Q: The target is a WYL domain-containing protein from an unclassified Streptomyces, possibly just one domain of it, and the binder is an 83-residue miniprotein.

Target sequence: QGRLQPDHGASRVDGDARRAVVRLKAPLAEAARLVPPSAGVLEAESAESCRLSAGASSLDELSVHVLMMGIDFEVIEPPGLTVVLREARDRLTRALDGP

Starting binder: PNSYFVFIGVPAELTPEVKEAILSYVKELLEGGEYGYMSREELEEQLAYYKKQFEEFKAQEDPDEEVIKLYEEIIKLFEEKLQ

Here is the predicted structure of the unmutated complex.
């Protein structure tokens, strides 16, 4: 089922195991052009940063969505997303450089 | 559909910097670059979102007055665009 849920914002609570908060290091307008609506809700934090509260069916899927936005970011929660991202970094290192 | 625009959250308390970022973005979105590709359906979806968020916010104990004013301004901007 494609994601596309126009009313996904309305039912954002569904168990929390697959939610994350990340800080995007960009102004609100820039982040808003790059964050698809299905990703979650974007909230300005300062002139140069936003928080994205996002959900997906898995942390692996979330990591892909965050990376594809092309914005420098920090993981606020959960620690499992940091683990997934580090594993992805290791796979990329092997793909590009080898062990 | 991929054409829908991301929803912007309004925090429960505002700094002037954040208030201005939100309003500036909403105004730019609506005037738009004559664009953002927002159809009437997308405008209605955004308006419904802000109305729902505002009703939920107003239901809180002692809601912050500046946040109330921001919601009212955002809703007014979308309503004016839809007429």
């Amino acid at each position: 089922q494609g994601r596309l849920q126009p009313d996904h914002g309305a039912s954002r609570v569904d168990g929390d195991a697959r939610r994350a908060v990340v800080r995007l290091k960009a102004p609100l307008a820039e982040a808003a052009r790059l964050v698809p609506p299905s990703a979650g809700v974007l909230e300005a934090e300062s002139a140069e940063s936003c928080r994205l509260s996002a959900g997906a069916s898995s942390l692996d899927e979330l990591s892909v969505h965050v990376l594809m936005m092309g914005i420098d970011f920090e993981v606020i929660e959960p620690p499992g997303l940091t683990v997934v991202l580090r594993e992805a970094r290791d796979r990329l290192t092997r793909a590009l450089d080898g062990p | 559909p991929n054409s829908y625009f991301v929803f912007i959250g309004v925090p429960a308390e505002l700094t002037p910097e954040v208030k201005e970022a939100i309003l500036s973005y909403v105004k730019e979105l609506l005037e738009g670059g004559e664009y953002g590709y927002m159809s009437r359906e997308e405008l209605e979806e955004q308006l419904a979102y802000y109305k729902k968020q505002f009703e939920e916010f107003k239901a809180q104990e002692d809601p912050d007055e500046e946040v109330i004013k921001l919601y009212e301004e955002i809703i007014k901007l979308f309503e004016e665009k839809l007429q």

Where is the site?

A: It spans a target helix bearing Leu28, Ala29, Ala32 and Arg33, a strand from Val41 to Ser46, and nearby loop residues, including Val35, Pro37 and Ala47. All structures and binding outcomes here come from computation, and none from measurement.

Q: The first mutant of the binder has leucine in place of Ile8 and phenylalanine in place of Ala21. How does it fare?

A: Computed binding goes down sharply. Originally, loop residue Ile8 rests against the target's Leu28 and Leu42, while Ala21, in the first helix, grazes Leu28. The mutant has no reliable placement on the target. Crowding near Leu28 is plausible, but neither swap can be singled out.

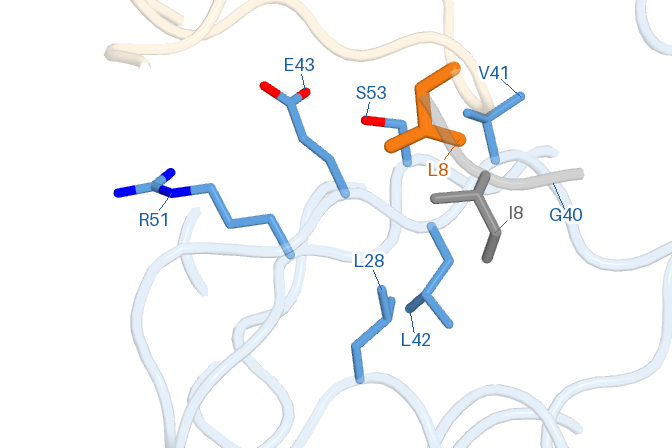
Leucine in place of Ile8 near the target's Leu28 and Leu42, with the old side chain gray, the new one orange and target residues blue. The close-ups each come from a single predicted structure, whose polar contacts are dashed; only those that persist from model to model count as bonds in the text.

Q: What about tryptophan in place of Ile8, with phenylalanine in place of Tyr25?

A: Predicted binding is greatly reduced, with no dependable pose. Tyr25, in the first helix, normally covers the target's Leu28, Ala29 and Ala32. Its lost hydroxyl could matter, as could the added bulk at position 8.

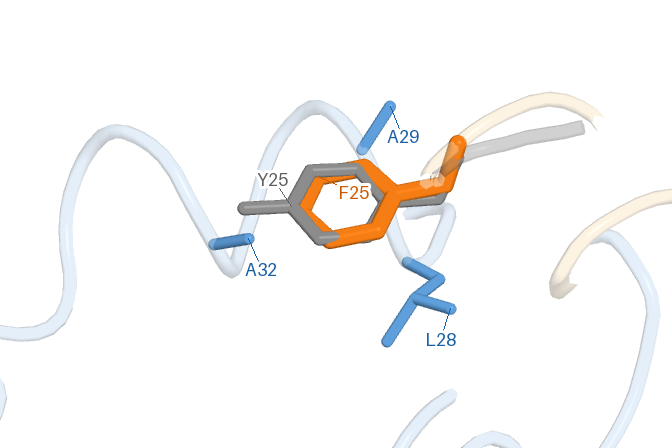
Phenylalanine in place of Tyr25, beside the target's Leu28, Ala29 and Ala32.

Q: And valine in place of Ala21, alone?

A: Computed binding goes up, making this the running best. Where alanine only brushes the target's Leu28, valine sits against both Leu28 and Ala47. Its two extra methyl groups probably fill a small nonpolar gap.

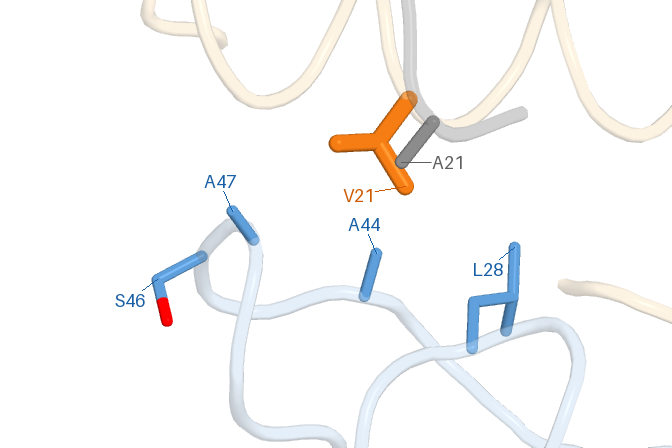
Valine in place of Ala21, near the target's Leu28 and Ala47.

Q: With that carried forward, what does phenylalanine in place of Ile8 do?

A: It sends computed binding far down, and no clear pose emerges. Phenylalanine is hydrophobic too, so the spot by the target's Leu28 and Leu42 seems to select for shape as well.

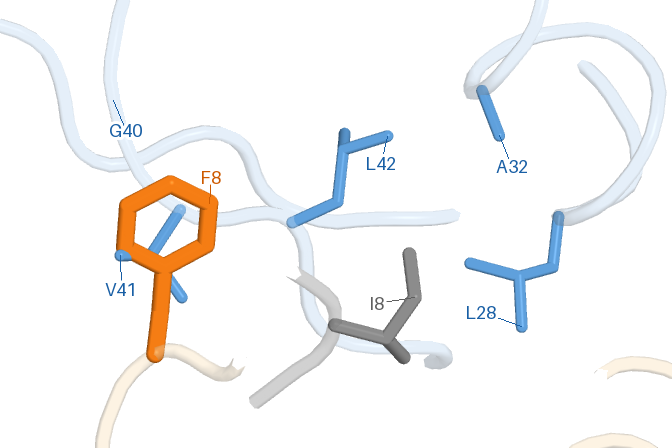
Phenylalanine in place of Ile8, near the target's Leu28 and Leu42.

Q: Suppose methionine goes in place of Phe5 and glutamate in place of Ile8.

A: Predicted binding is heavily reduced, and the binder docks differently. Loop residue Phe5 originally skims the target's Pro37; now Met5 skims Thr82, and Glu8 skims Arg89. Burying a charge against the target's Leu28 and Leu42 would be costly, which may explain the move, though the swaps come together.

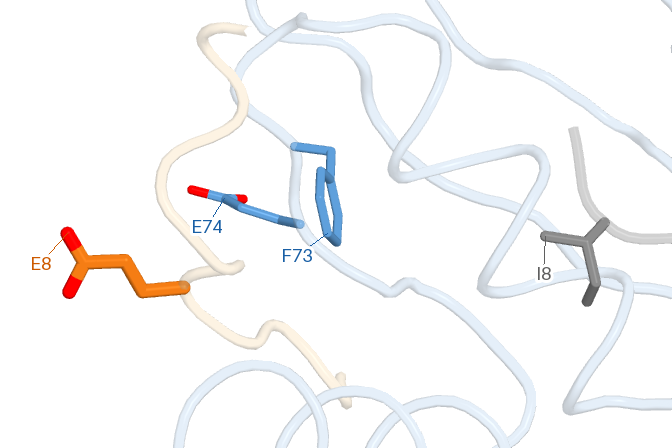
Glutamate in place of Ile8, drawn with the target's Phe73 and Glu74.

Q: How does tryptophan in place of Gly9 fare?

A: Computed binding drops steeply. Gly9, in the binder's loop, makes a backbone-to-backbone hydrogen bond with the target's Leu42, whereas the mutant has no trustworthy pose. A large ring may keep the backbones apart.

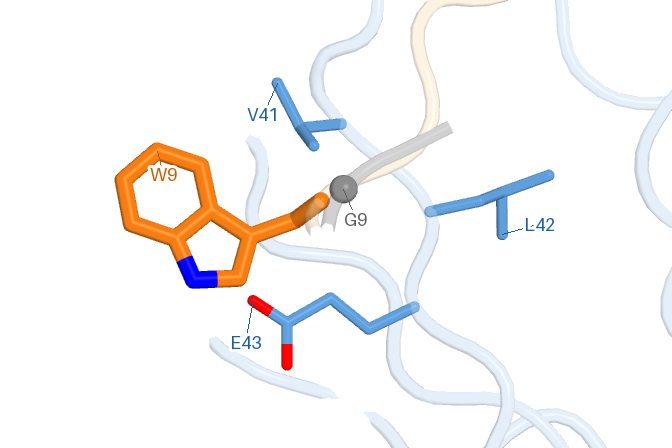
Tryptophan in place of Gly9, by the target's Val41, Leu42 and Glu43.

Q: And phenylalanine in place of Gly9?

A: Predicted binding is again much reduced, without a settled pose. The pairing with the target's Leu42 may need glycine's small size, or a backbone shape that glycine adopts most easily.

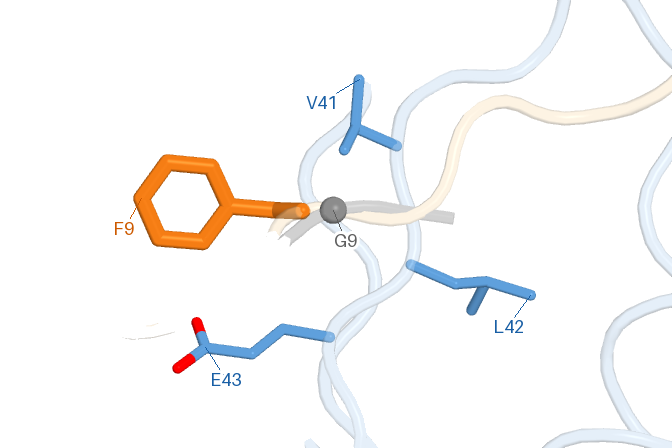
Phenylalanine in place of Gly9, by the target's Val41, Leu42 and Glu43.

Q: What of methionine in place of Phe5 with serine in place of Pro11?

A: Computed binding goes down a long way, and the placement becomes uncertain. These loop residues only lightly touch the target, Phe5 at Pro37 and Pro11 at Glu43 and Ala44, so contacts explain little. Either might help shape the loop.

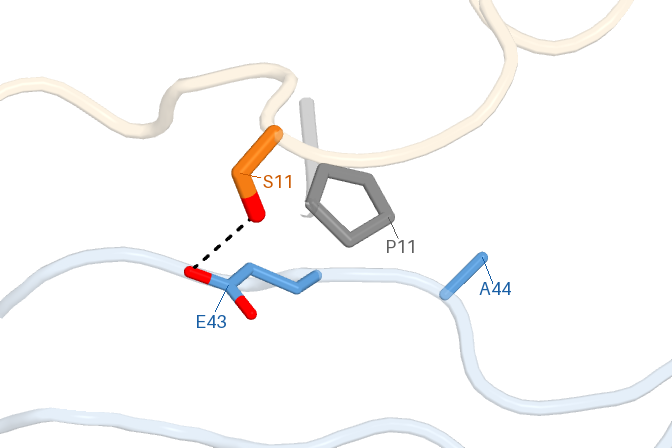
Serine in place of Pro11, near the target's Glu43 and Ala44.

Q: What happens with glutamine in place of Phe7?

A: Predicted binding is improved, and this becomes the running best. Gln7 keeps the loop's backbone hydrogen bond to the target's Leu42 and adds contact with Val41, perhaps because a slender, flexible side chain lies more easily along the strand. The binder's Val6 also reaches the target's Val35, while its Val21 loses Ala47.

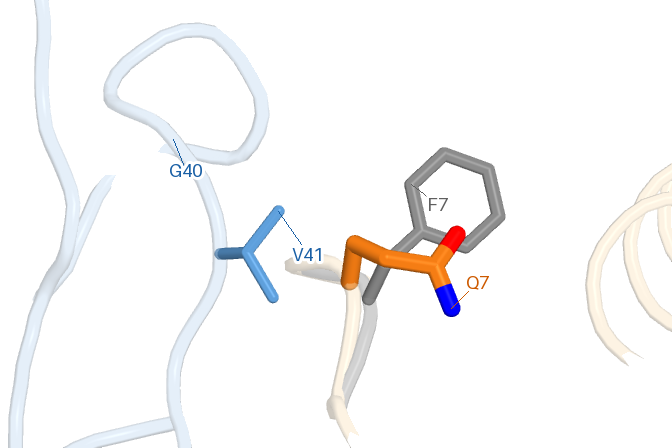
Glutamine in place of Phe7, next to the target's Gly40 and Val41.

Q: On that design, what about alanine in place of Val18?

A: Computed binding goes down. From the first helix, Val18 leans on the target's Ala44 and Glu45, but alanine reaches only Ala44. The binder's Pro11 gains contact with the target's Glu43, apparently too little to compensate.

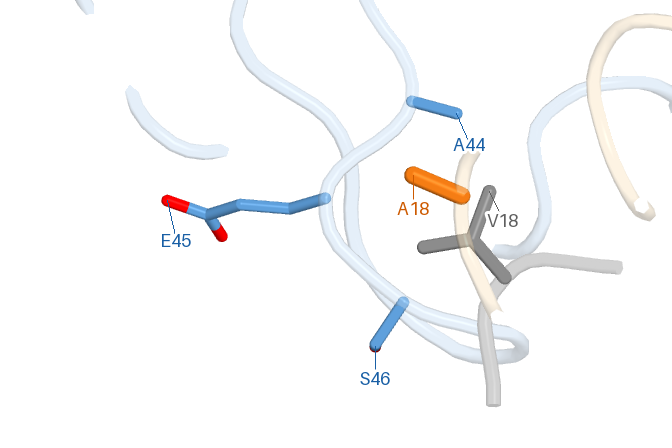
Alanine in place of Val18, facing the target's Ala44, Glu45 and Ser46.

Q: How does tryptophan in place of Gly9 behave now that Gln7 is present?

A: Predicted binding is severely reduced here too. No reliable pose forms, so Gln7 does not appear to make room for a ring where Gly9 pairs with the target's Leu42.

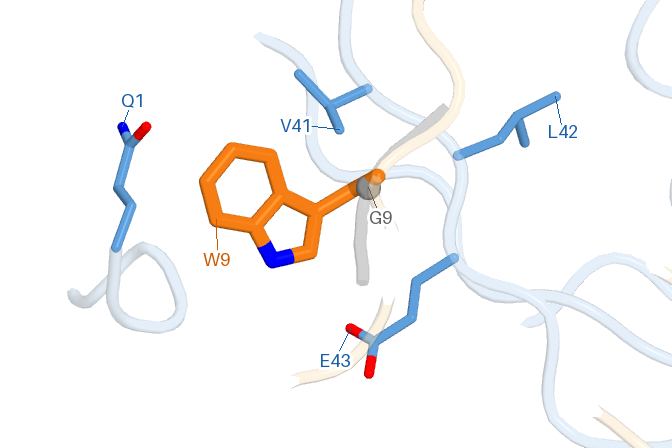
Tryptophan in place of Gly9, with the target's Val41, Leu42 and Glu43.

Q: What about methionine in place of Val18 plus tryptophan in place of Ile22?

A: Computed binding falls dramatically, leaving no convincing pose. Both original helix residues rest on the target's Ala44, and Val18 also meets Glu45. Larger side chains might push the helix off the strand, but their separate effects are unknown.

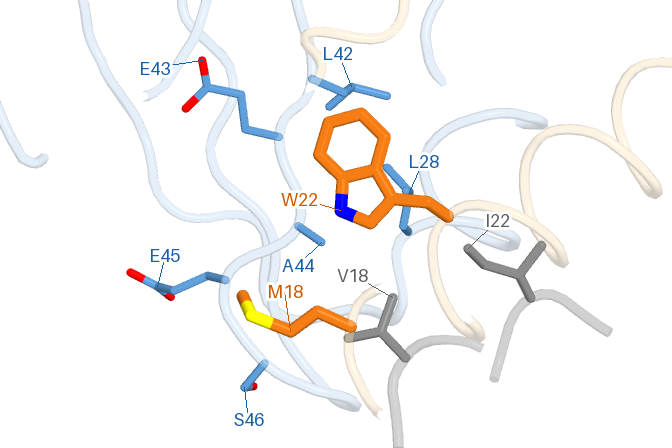
Methionine in place of Val18 and tryptophan in place of Ile22, near the target's Ala44 and Glu45.

Q: And arginine in place of Val10?

A: Predicted binding is reduced by a wide margin, with no firm placement. This loop valine only grazes the target's Glu43, so its contacts do not account for the loss, and the prospect of opposite charges brings no benefit.

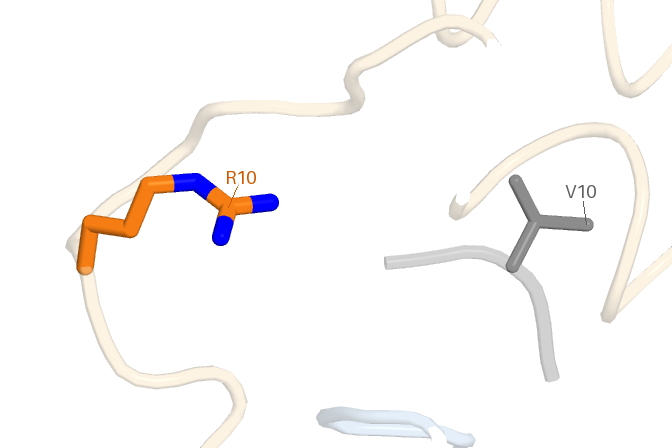
Arginine in place of Val10, with no target residue close enough to draw.

Q: How does a mutant with phenylalanine in place of Tyr35 and proline in place of Glu61 do?

A: Computed binding goes up, and both loop swaps join the running best. Tyr35 lies against the target's Arg33 and hydrogen-bonds to it. Phe35 merely brushes Ala32 and Arg33, and the binder's Glu34 now meets Arg33. The binder's Val6 and Val18 lose the target's Pro37 and Glu45, respectively. Position 61 has no lasting target contact either way, though proline could stiffen its loop. Neither swap can take the credit alone.

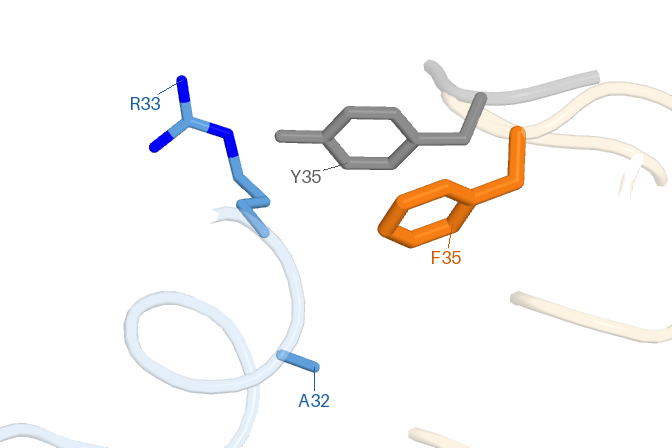
Phenylalanine in place of Tyr35, by the target's Ala32 and Arg33.

Q: From there, what does glutamate in place of Val10 do?

A: Computed binding goes down drastically, and the pose is unresolved. Repulsion from the target's Glu43 would not explain the matching result with arginine. More likely, this lightly touching valine supports the binder's own loop.

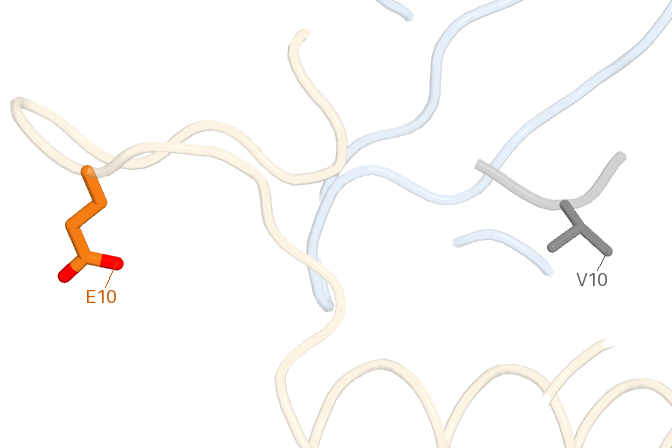
Glutamate in place of Val10, with no target residue within drawing range.

Q: And serine in place of Tyr4?

A: Predicted binding is essentially unchanged, so the running best stays. Either loop residue just skims the target's Pro37, suggesting the ring adds little. The binder's Val18 regains the target's Glu45 without evident benefit.

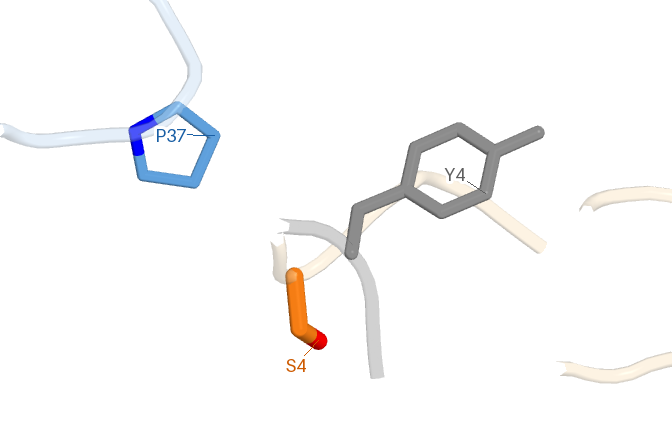
Serine in place of Tyr4, near the target's Pro37.

Q: What about leucine in place of Val6?

A: Predicted binding is strongly reduced. Leucine keeps this loop position's contacts with the target's Ala32, Val35 and Leu42 and adds Pro37, but the binder's Gln7 loses the target's Val41. The longer side chain may nudge the loop out of position despite touching more.

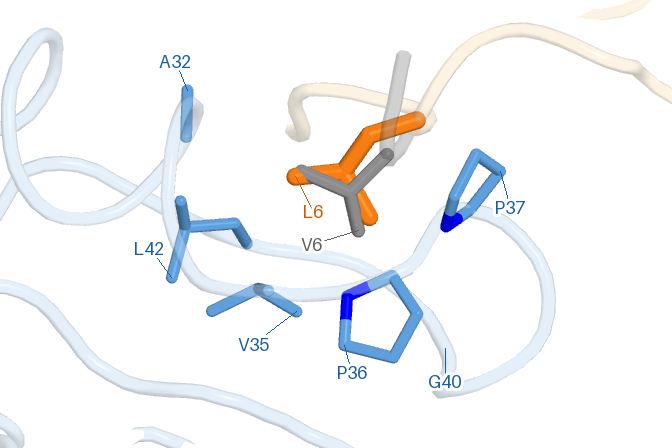
Leucine in place of Val6, among the target's Ala32, Val35, Pro37 and Leu42.

Q: How does isoleucine in place of Gln7 fare?

A: Computed binding goes down. The backbone bond to the target's Leu42 survives, but contact with Val41 disappears, and the binder's Val6 trades the target's Val35 for Pro37. Like phenylalanine, isoleucine seems less able than glutamine to lie against Val41.

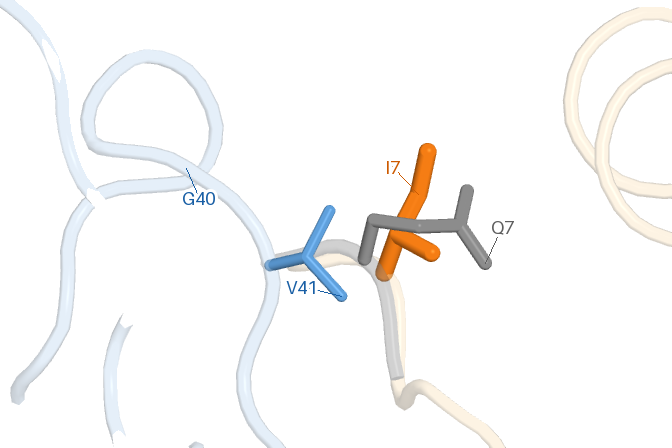
Isoleucine in place of Gln7, next to the target's Gly40 and Val41.

Q: And glutamate in place of Tyr37 with histidine in place of Tyr50?

A: Predicted binding is reduced. Neither position, in a loop and the second helix respectively, touches the target consistently before or after, so the effect is probably indirect. The binder's Val6 shifts from the target's Val35 to Pro37, its Val18 from Ser46 to Glu45, and its Val21 regains Ala47.

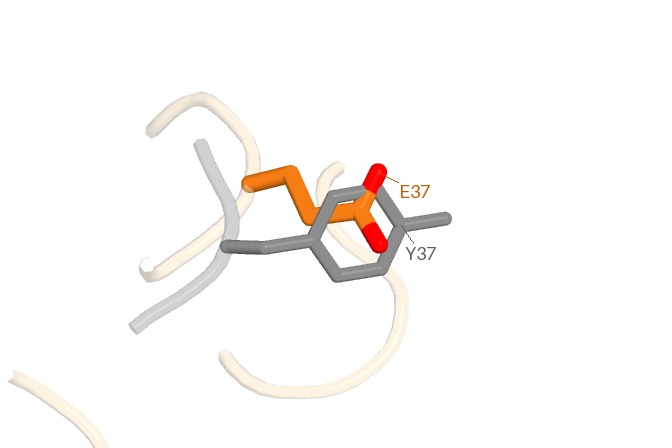
Glutamate in place of Tyr37, with no target residue near enough to show.

Q: Which design is best overall?

A: The one combining valine in place of Ala21, glutamine in place of Phe7, phenylalanine in place of Tyr35 and proline in place of Glu61. Its predicted binding is greatly improved over the start, and its interface is modelled with confidence.

Final binder: PNSYFVQIGVPAELTPEVKEVILSYVKELLEGGEFGYMSREELEEQLAYYKKQFEEFKAQPDPDEEVIKLYEEIIKLFEEKLQ

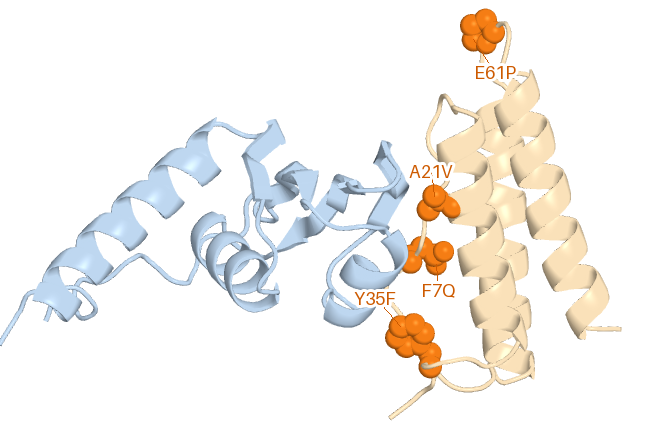
The whole final complex, with the target pale blue, the binder pale orange and side chains that differ from the start as orange spheres.

Q: What does this target want from a binder?

A: The predictions favor a loop whose backbone pairs with the target's Leu42 through binder positions 7 and 9, with glutamine at 7 reaching Val41 and glycine at 9. Compact, branched hydrophobic side chains flank that pairing: Val6 against the target's Ala32, Val35 and Leu42, and Ile8 against Leu28 and Leu42.

Along the binder's first helix, they favor valine over alanine at 18, by the target's Ala44 and Ser46, and at 21, by Leu28. The best design also keeps Ile22 on the target's Ala44 and Tyr25 over Leu28, Ala29 and Ala32. At the edges, the binder's Glu17 hydrogen-bonds to the backbone of the target's Ala47, and its Glu34 forms a salt bridge with Arg33, though none of these four is varied alone.

The predictions disfavor aromatic rings at binder positions 8 and 9, leucine at 6, isoleucine at 7 and either charge at 10. Close fit appears to count for more than added bulk.